# Editing a minibinder against 2,3-dihydro-2,3-dihydroxybenzoate dehydrogenase

The target is 2,3-dihydro-2,3-dihydroxybenzoate dehydrogenase from Edaphobacter lichenicola.

Target sequence: MRKIVGERLDILVANAGISRPATIEETTVADFDALFAVNVRAPFFLVQQLLPILKEGSSVVLLSSLAAHAAVGNLSAYAASKGAIDTLVKHFAFILGARGIRVNAVAPGVVETDMSSFAKTDAGRDFTLGMQALKRVAQPDEIAGAIAFLACDTARWVTGDTLRVDGGSKL

Starting binder: MSLGRDVLSDPGLRGNVVIVEVEEAEEPGRVRLRIPVVNPESGSVEDLTLDVDVSGSLDAEVAIARAIREAIRRVRR

Predicted complex (target, then binder):
Amino acid sequence: MRKIVGERLDILVANAGISRPATIEETTVADFDALFAVNVRAPFFLVQQLLPILKEGSSVVLLSSLAAHAAVGNLSAYAASKGAIDTLVKHFAFILGARGIRVNAVAPGVVETDMSSFAKTDAGRDFTLGMQALKRVAQPDEIAGAIAFLACDTARWVTGDTLRVDGGSKL
Amino acid sequence: MSLGRDVLSDPGLRGNVVIVEVEEAEEPGRVRLRIPVVNPESGSVEDLTLDVDVSGSLDAEVAIARAIREAIRRVRR
């Protein structure tokens, strides 16, 4: 048994996300396994390992993606990994709710510092803005604000939900 | 991405707040956990970093617990 007794973790944010764009035909086992190790297994076991110090009033925020909520690009394996997060959020929230622990996720769209080389091109930018209601690429602090809201006591009745923070993408 | 650092700077967050950035490690089968911590003296952000096999092994559990405890200690200073 680990010796974490006497401390509490009030807010845990697990910001997990690598992407590996590939067609269905070209998706390798190695890339699939890397996606799931980082995007699914790490958040799961982080929450599991930290349960002893998550207490009543604690909040957990995980990271999903627009790709789990709409088909965009060649991202099927990545999207599956983020869909798993949406499912974990529901199960964790229901089970841990009895302990007073909230669990939610944010599902960002395209964010300036997360963009691939394609997304930084004029064509990639036009594609991105073409699918968004808000016609600019989000900055990291605009996603951070949504995470902070879900983490804070002002969101005390929000649990088990994935909040889309994607500028109205693919409505 | 500096998302974790932007979250840590939000004035509405209270208590022991830990952001874990999960990244791909160089060694196959491992992930990198990067935990930004604000230095209370300078206000600068420093990272606690570890590579773990996310399998639930005892060594990984000990390493994660140590890193989280250290991050909590630095936040409360």

All structures and binding outcomes here are computed predictions, not laboratory measurements.

## Design 1: Ile19Val, Val22Ile

With valine in place of Ile19 and isoleucine in place of Val22, the binder is predicted to bind more strongly than the starting design. Both edits sit on its first strand. Position 19 still rests against target Val13, while the larger Ile22 keeps its contacts and adds target Pro43. Fuller nonpolar packing may explain the gain, though neither edit is tested alone. Both carry forward, making this design the parent.

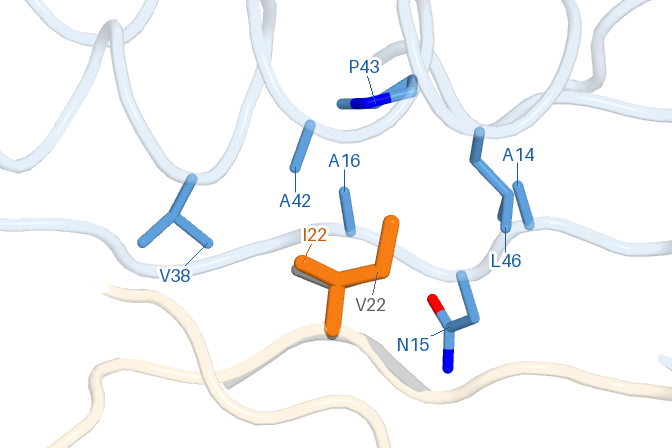
Isoleucine (orange) in place of Val22 (gray), with target residues including Val38, Ala42 and Pro43 in blue. Throughout, dashed lines are the polar contacts of just the one model drawn; the discussion ignores those that don't recur across predictions.

## Design 2: Asp6Leu, Glu21Asp, Glu61Val

With leucine in place of Asp6, aspartate in place of Glu21 and valine in place of Glu61, we'd expect binding to be far weaker than the parent's. In the parent, Asp6 hydrogen-bonds to the backbone of target Asp141, and Glu21 to target Asn15. The variant cannot be placed reliably, so blaming those bonds is only a guess.

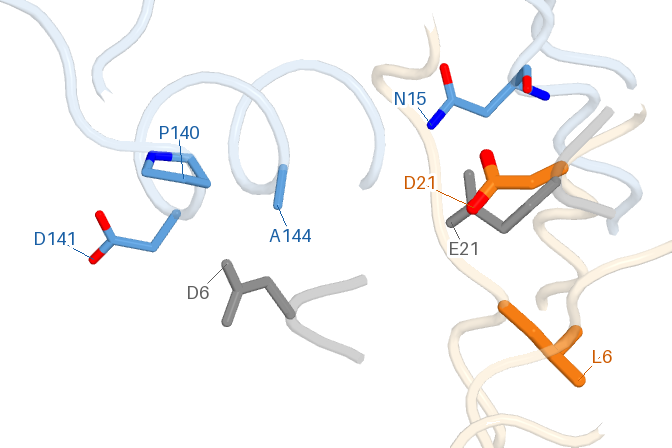
Binder edits Asp6Leu and Glu21Asp, overlaid on the parent's pose near target Asn15 and Asp141.

## Design 3: Glu23Arg, Ala60Tyr, Ile72Leu

With arginine in place of Glu23, tyrosine in place of Ala60 and leucine in place of Ile72, predicted binding goes down. Binder Arg23 gains a hydrogen bond to the backbone of target Asn15, and binder Tyr60 reaches target Phe45. However, binder Glu21 loses target Asn15 and binder Val54 loses target Ala42, so the additions may cost more than they bring.

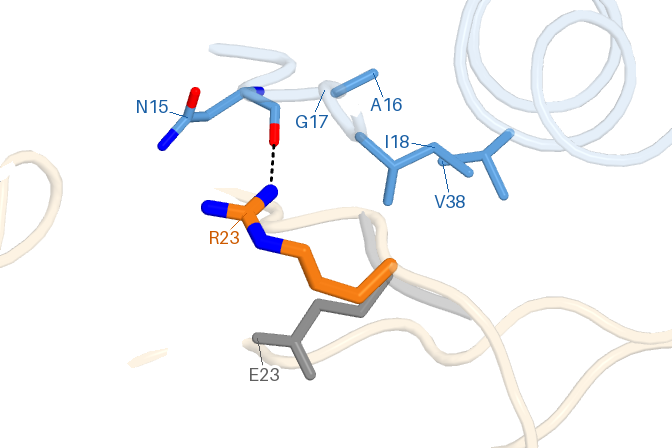
Binder edit Glu23Arg near target Asn15 and Val38.

## Design 4: Leu3Gly, Glu21Val, Leu33Ile

Next come glycine in place of Leu3, valine in place of Glu21 and isoleucine in place of Leu33; relative to the parent, modelled binding deteriorates. Leu3, on the binder's first helix, nestles against target Ile143, Ala144 and Ile147. Glycine has no side chain to cover that nonpolar patch, a plausible cause. The pose also shifts, and binder positions 6 and 21 lose their hydrogen bonds.

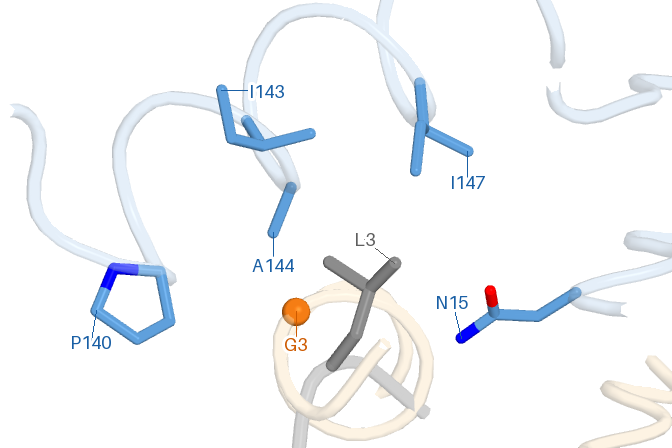
Binder edit Leu3Gly near target Ile143, Ala144 and Ile147.

## Design 5: Ile22Val, Glu61Asp

Valine in place of Ile22 and aspartate in place of Glu61 have an unfavorable predicted effect on binding. One carbon smaller, binder Val22 gives up target Ala42 and Pro43. A new hydrogen bond from binder Asp61 to target Gln49 apparently fails to compensate. Together with design 1, this suggests that isoleucine suits position 22 better.

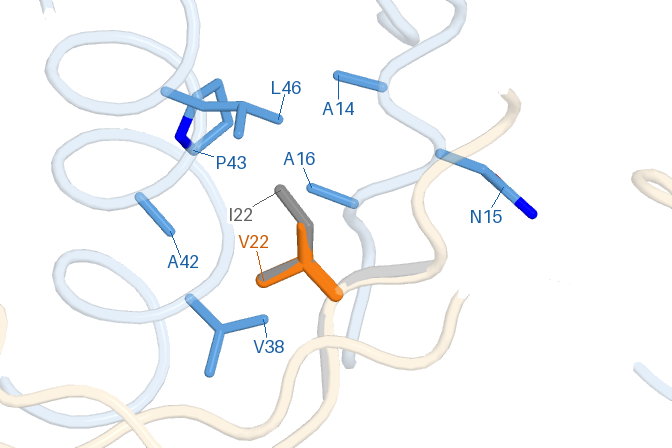
Binder edit Ile22Val near target Ala42 and Pro43.

## Design 6: Gly15Lys, Glu24Leu

Lysine in place of Gly15 and leucine in place of Glu24 are predicted to make the binder much less sticky toward the target. Its loop gains a salt bridge from Lys15 to target Asp153. Position 24 trades a salt bridge with target Arg20 for packing against target Ala34 and Val38. That may be a poor exchange, though binder Asp6 also loses its hydrogen bond.

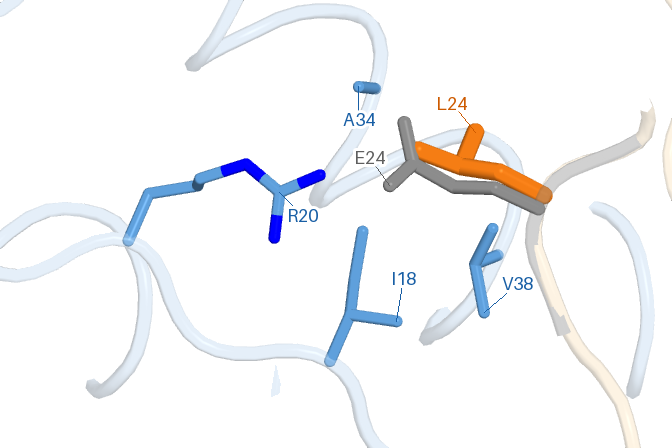
Binder edit Glu24Leu near target Arg20, Ala34 and Val38.

## Design 7: Val17Trp, Ile22Val

The variant with tryptophan in place of Val17 and valine in place of Ile22 is predicted to be a far weaker binder than the parent. Trp17 touches target Ile11, as valine does, and Val22 again packs less. Binder Leu3 also leaves target Ala144 and Ile147. The drop exceeds that of design 5, hinting that bulk at position 17 displaces the first helix.

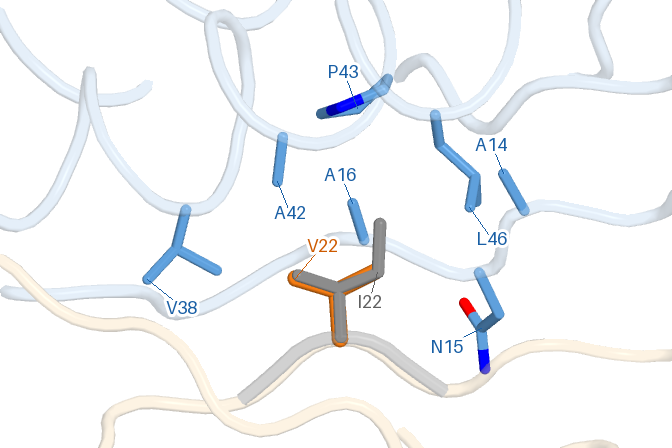
Binder edit Ile22Val near target Ala16, Val38 and Ala42.

## Design 8: Gly15His, Val17Phe

For histidine in place of Gly15 and phenylalanine in place of Val17, we'd expect much weaker binding than the parent's. Neither ring finds a new partner: position 15 still grazes target Asp10, and position 17 still meets target Ile11. The binder's first helix loses the same contacts as in design 7, again suggesting that an aromatic ring fits poorly at 17.

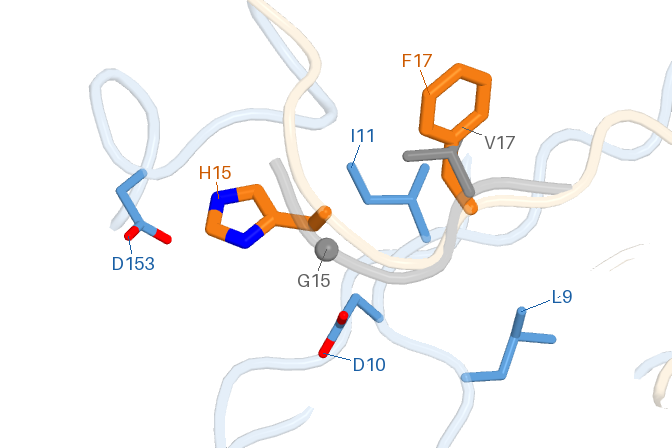
Binder edits Val17Phe and Gly15His near target Asp10 and Ile11.

## Design 9: Glu24Val, Ser55Lys, Ile64Leu

With valine in place of Glu24, lysine in place of Ser55 and leucine in place of Ile64, computed binding falls. Binder Val24 keeps target Ile18 but has no charge to pair with target Arg20, which may contribute. Binder Lys55 finds no lasting partner, and position 64 exchanges target Leu50 for target Leu46 and Gln49.

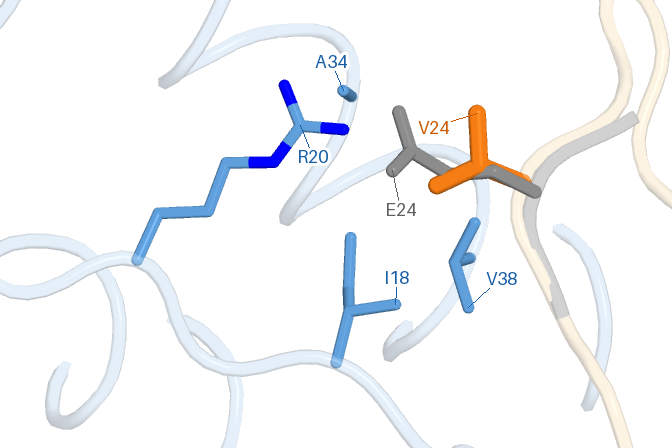
Binder edit Glu24Val near target Ile18 and Arg20.

## Design 10: Asp6Gln, Leu33Asn

Here the binder takes glutamine in place of Asp6 and asparagine in place of Leu33; predicted binding worsens. Gln6 still touches target Asp141 but no longer bonds to its backbone. Position 33, on the second strand, hardly meets the target in either form, so a polar residue there may instead disturb the binder's own packing.

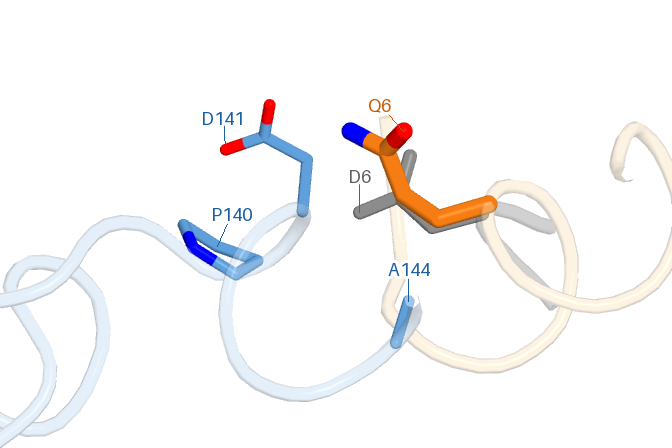
Binder edit Asp6Gln near target Asp141.

## Design 11: Leu13Met, Glu21Lys, Glu61Leu

Methionine in place of Leu13, lysine in place of Glu21 and leucine in place of Glu61 are unfavorable for modelled binding. Met13 adds target Ala151 and Leu61 adds target Phe45. These nonpolar gains seem insufficient: binder position 21 loses its hydrogen bond to target Asn15, and binder Ile64 leaves target Leu50.

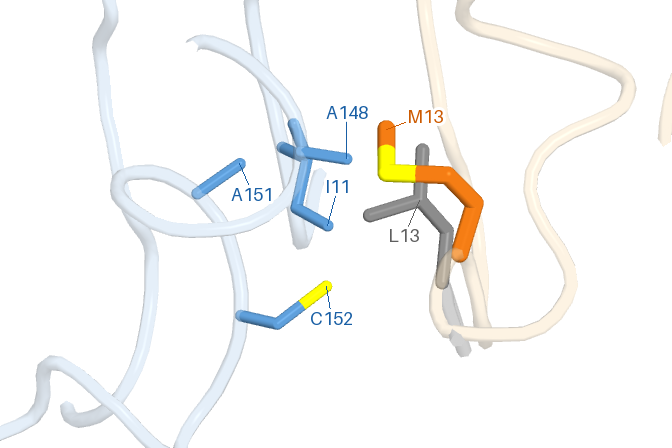
Binder edit Leu13Met near target Ile11, Ala148 and Ala151.

## Design 12: Glu24Phe, Gly29Asp

Phenylalanine in place of Glu24 and aspartate in place of Gly29 loosen the binder's predicted grip. Like leucine before it, Phe24 reaches target Ala34 and Val38 but forfeits the salt bridge to target Arg20. Binder Asp29 makes no stable contact, and binder Asp6 loses its hydrogen bond. Extra packing again seems a poor substitute for polar contacts.

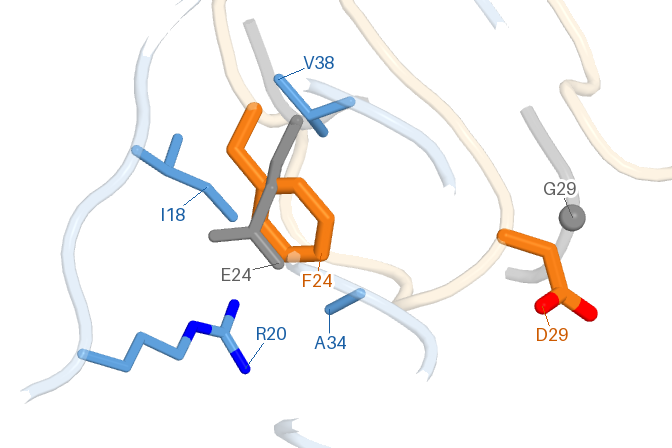
Binder edits Glu24Phe and Gly29Asp, with target Arg20, Ala34 and Val38.

## Design 13: Asp6Leu, Asn16Ile, Ala67Arg

Against the parent, the variant with leucine in place of Asp6, isoleucine in place of Asn16 and arginine in place of Ala67 is predicted to be the weaker binder. Leu6 cannot supply the hydrogen bond to target Asp141 and takes over target Ala144 and Ile147 from binder Leu3, suggesting a displaced helix. Binder position 16 loses a bond to target Arg8 but keeps its backbone bonds, while Arg67 on the second helix finds no steady partner.

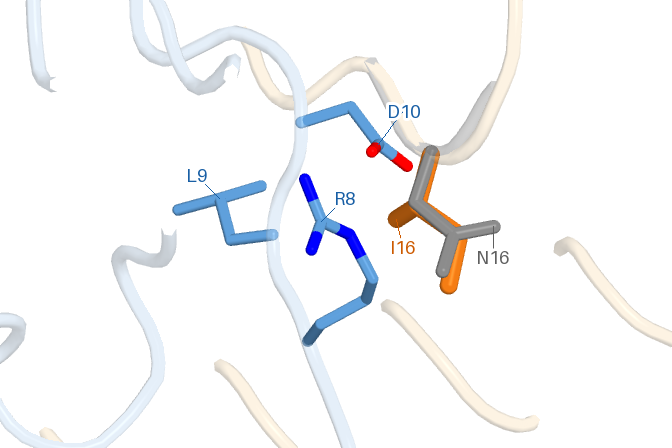
Binder edit Asn16Ile near target Arg8 and Asp10.

## Design 14: Arg14Ile, Glu24Lys, Leu33Phe

With isoleucine in place of Arg14, lysine in place of Glu24 and phenylalanine in place of Leu33, we'd expect weaker binding than the parent's. Position 14 remains marginal, and binder Phe33 gains target Ala42. The likelier culprits are the charge reversal at 24, which removes the salt bridge to target Arg20, and the contacts lost by binder Leu3 and Asp6.

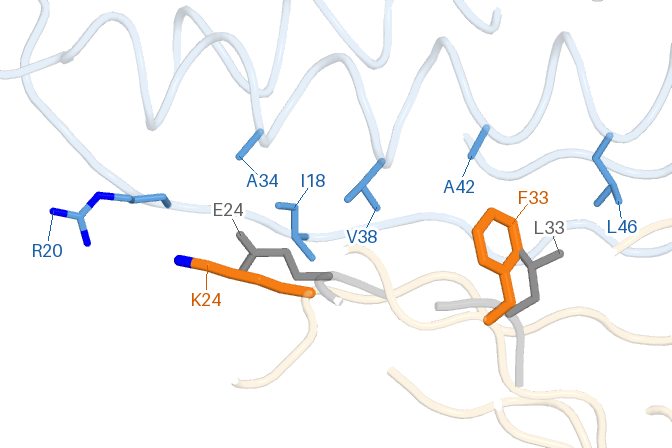
Binder edits Glu24Lys and Leu33Phe near target Arg20 and Ala42.

## Design 15: Val20Glu, Glu21Asp, Glu61Lys

With glutamate in place of Val20, aspartate in place of Glu21 and lysine in place of Glu61, predicted binding drops sharply. Glu20 adds hydrogen bonds to target Ala16 but sets a charge against nonpolar target Leu46, which is probably costly. Binder Asp21 still bonds to target Asn15. The pose shifts, binder Lys61 lands on target Ala42, and binder Leu3 and Asp6 again lose contacts.

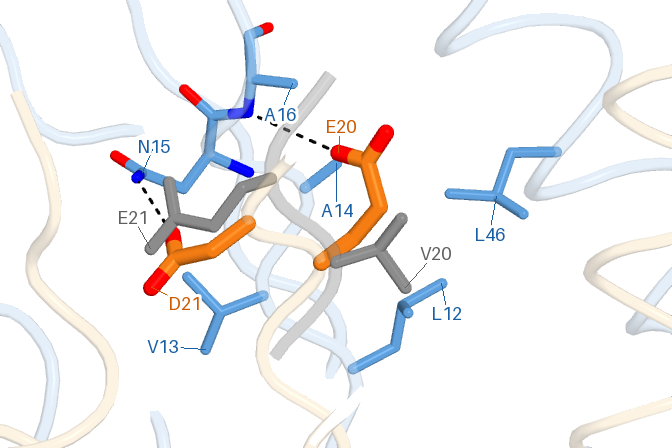
Binder edits Val20Glu and Glu21Asp near target Asn15, Ala16 and Leu46.

## Design 16: Asn16Ile, Val18Ala, Ser42Thr

Next come isoleucine in place of Asn16, alanine in place of Val18 and threonine in place of Ser42; relative to the parent, modelled binding improves. The local contacts do not explain why. Ile16 loses the bond to target Arg8, Ala18 keeps valine's contacts with target Leu9, Ile11 and Val13, and the binder's Thr42 has no regular partner.

The pose shifts, however. Binder Val20 gains a backbone bond to target Ala16 and binder Ile22 reaches target Gly17, while binder Leu13 loses its packing and binder Glu21 its hydrogen bond. The smaller Ala18 may let the strand settle differently, but no edit is isolated. All three carry forward into the new parent.

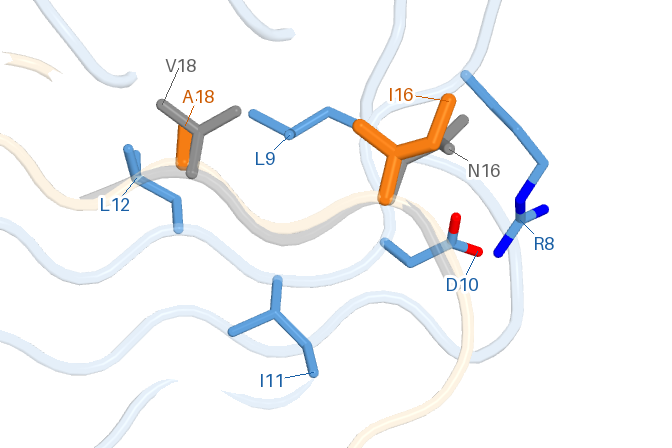
Binder edits Asn16Ile and Val18Ala near target Leu9, Asp10 and Ile11.

## Design 17: Glu21Asp, Glu23Gly, Val54Arg

Aspartate in place of Glu21, glycine in place of Glu23 and arginine in place of Val54 are strongly unfavorable for predicted binding. In the parent, loop residue Val54 lies against target Ala37 and Val38. Arginine brings a positive charge close to target Arg20, probably causing repulsion. Binder Gly23 may also loosen the strand, and a bond from binder Asp21 to target Asn15 does not rescue the design.

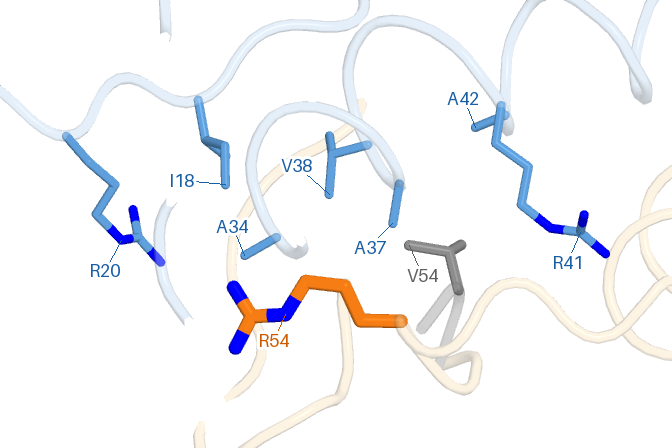
Binder edit Val54Arg near target Arg20, Ala34 and Val38.

## What the target wants

The best design overall is design 16, which is predicted to bind far more strongly than the start. It carries Val19 and Ile22 from design 1, plus Ile16, Ala18 and Thr42.

Final binder: MSLGRDVLSDPGLRGIVAVVEIEEAEEPGRVRLRIPVVNPETGSVEDLTLDVDVSGSLDAEVAIARAIREAIRRVRR

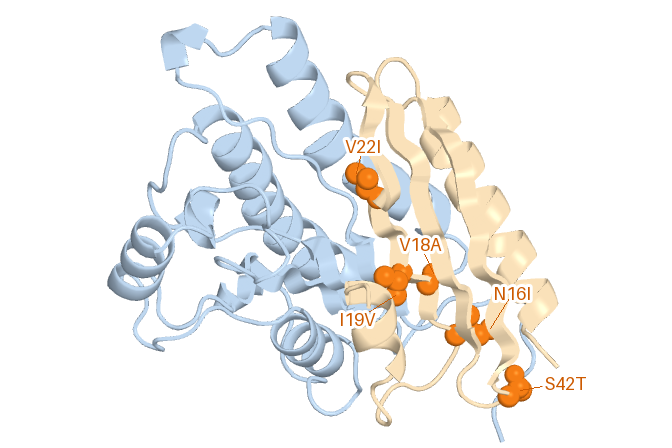
The final complex, with the target pale blue, the binder pale orange and side chains changed from the start as orange spheres.

The predictions favor a binder whose positions 16, 18 and 20 pair backbone to backbone with the target stretch from Asp10 to Ala16. Small or medium nonpolar side chains suit this segment: valine at 17, 19 and 20, alanine at 18, and isoleucine at 16 and 22.

They also favor two supporting helices. On the first, binder Leu3 and Val7 cover the nonpolar patch around target Ala144 and Ile147, while binder Asp6 bonds to the backbone of target Asp141. On the second, binder Leu58, Ile64 and Ile68 meet target Phe45, Leu46 and Leu50, and binder Arg73 pairs with target Glu7. In the loop before that helix, a compact, uncharged valine suits position 54.

The predictions disfavor aromatic rings at binder position 17, a negative charge at 20, a positive charge at 54, and replacing Leu3 or Asp6. Every design replacing binder Glu21 or Glu24 also fares worse, although neither is a main contact in the final pose. Because the edits always come in groups, these preferences remain inferences.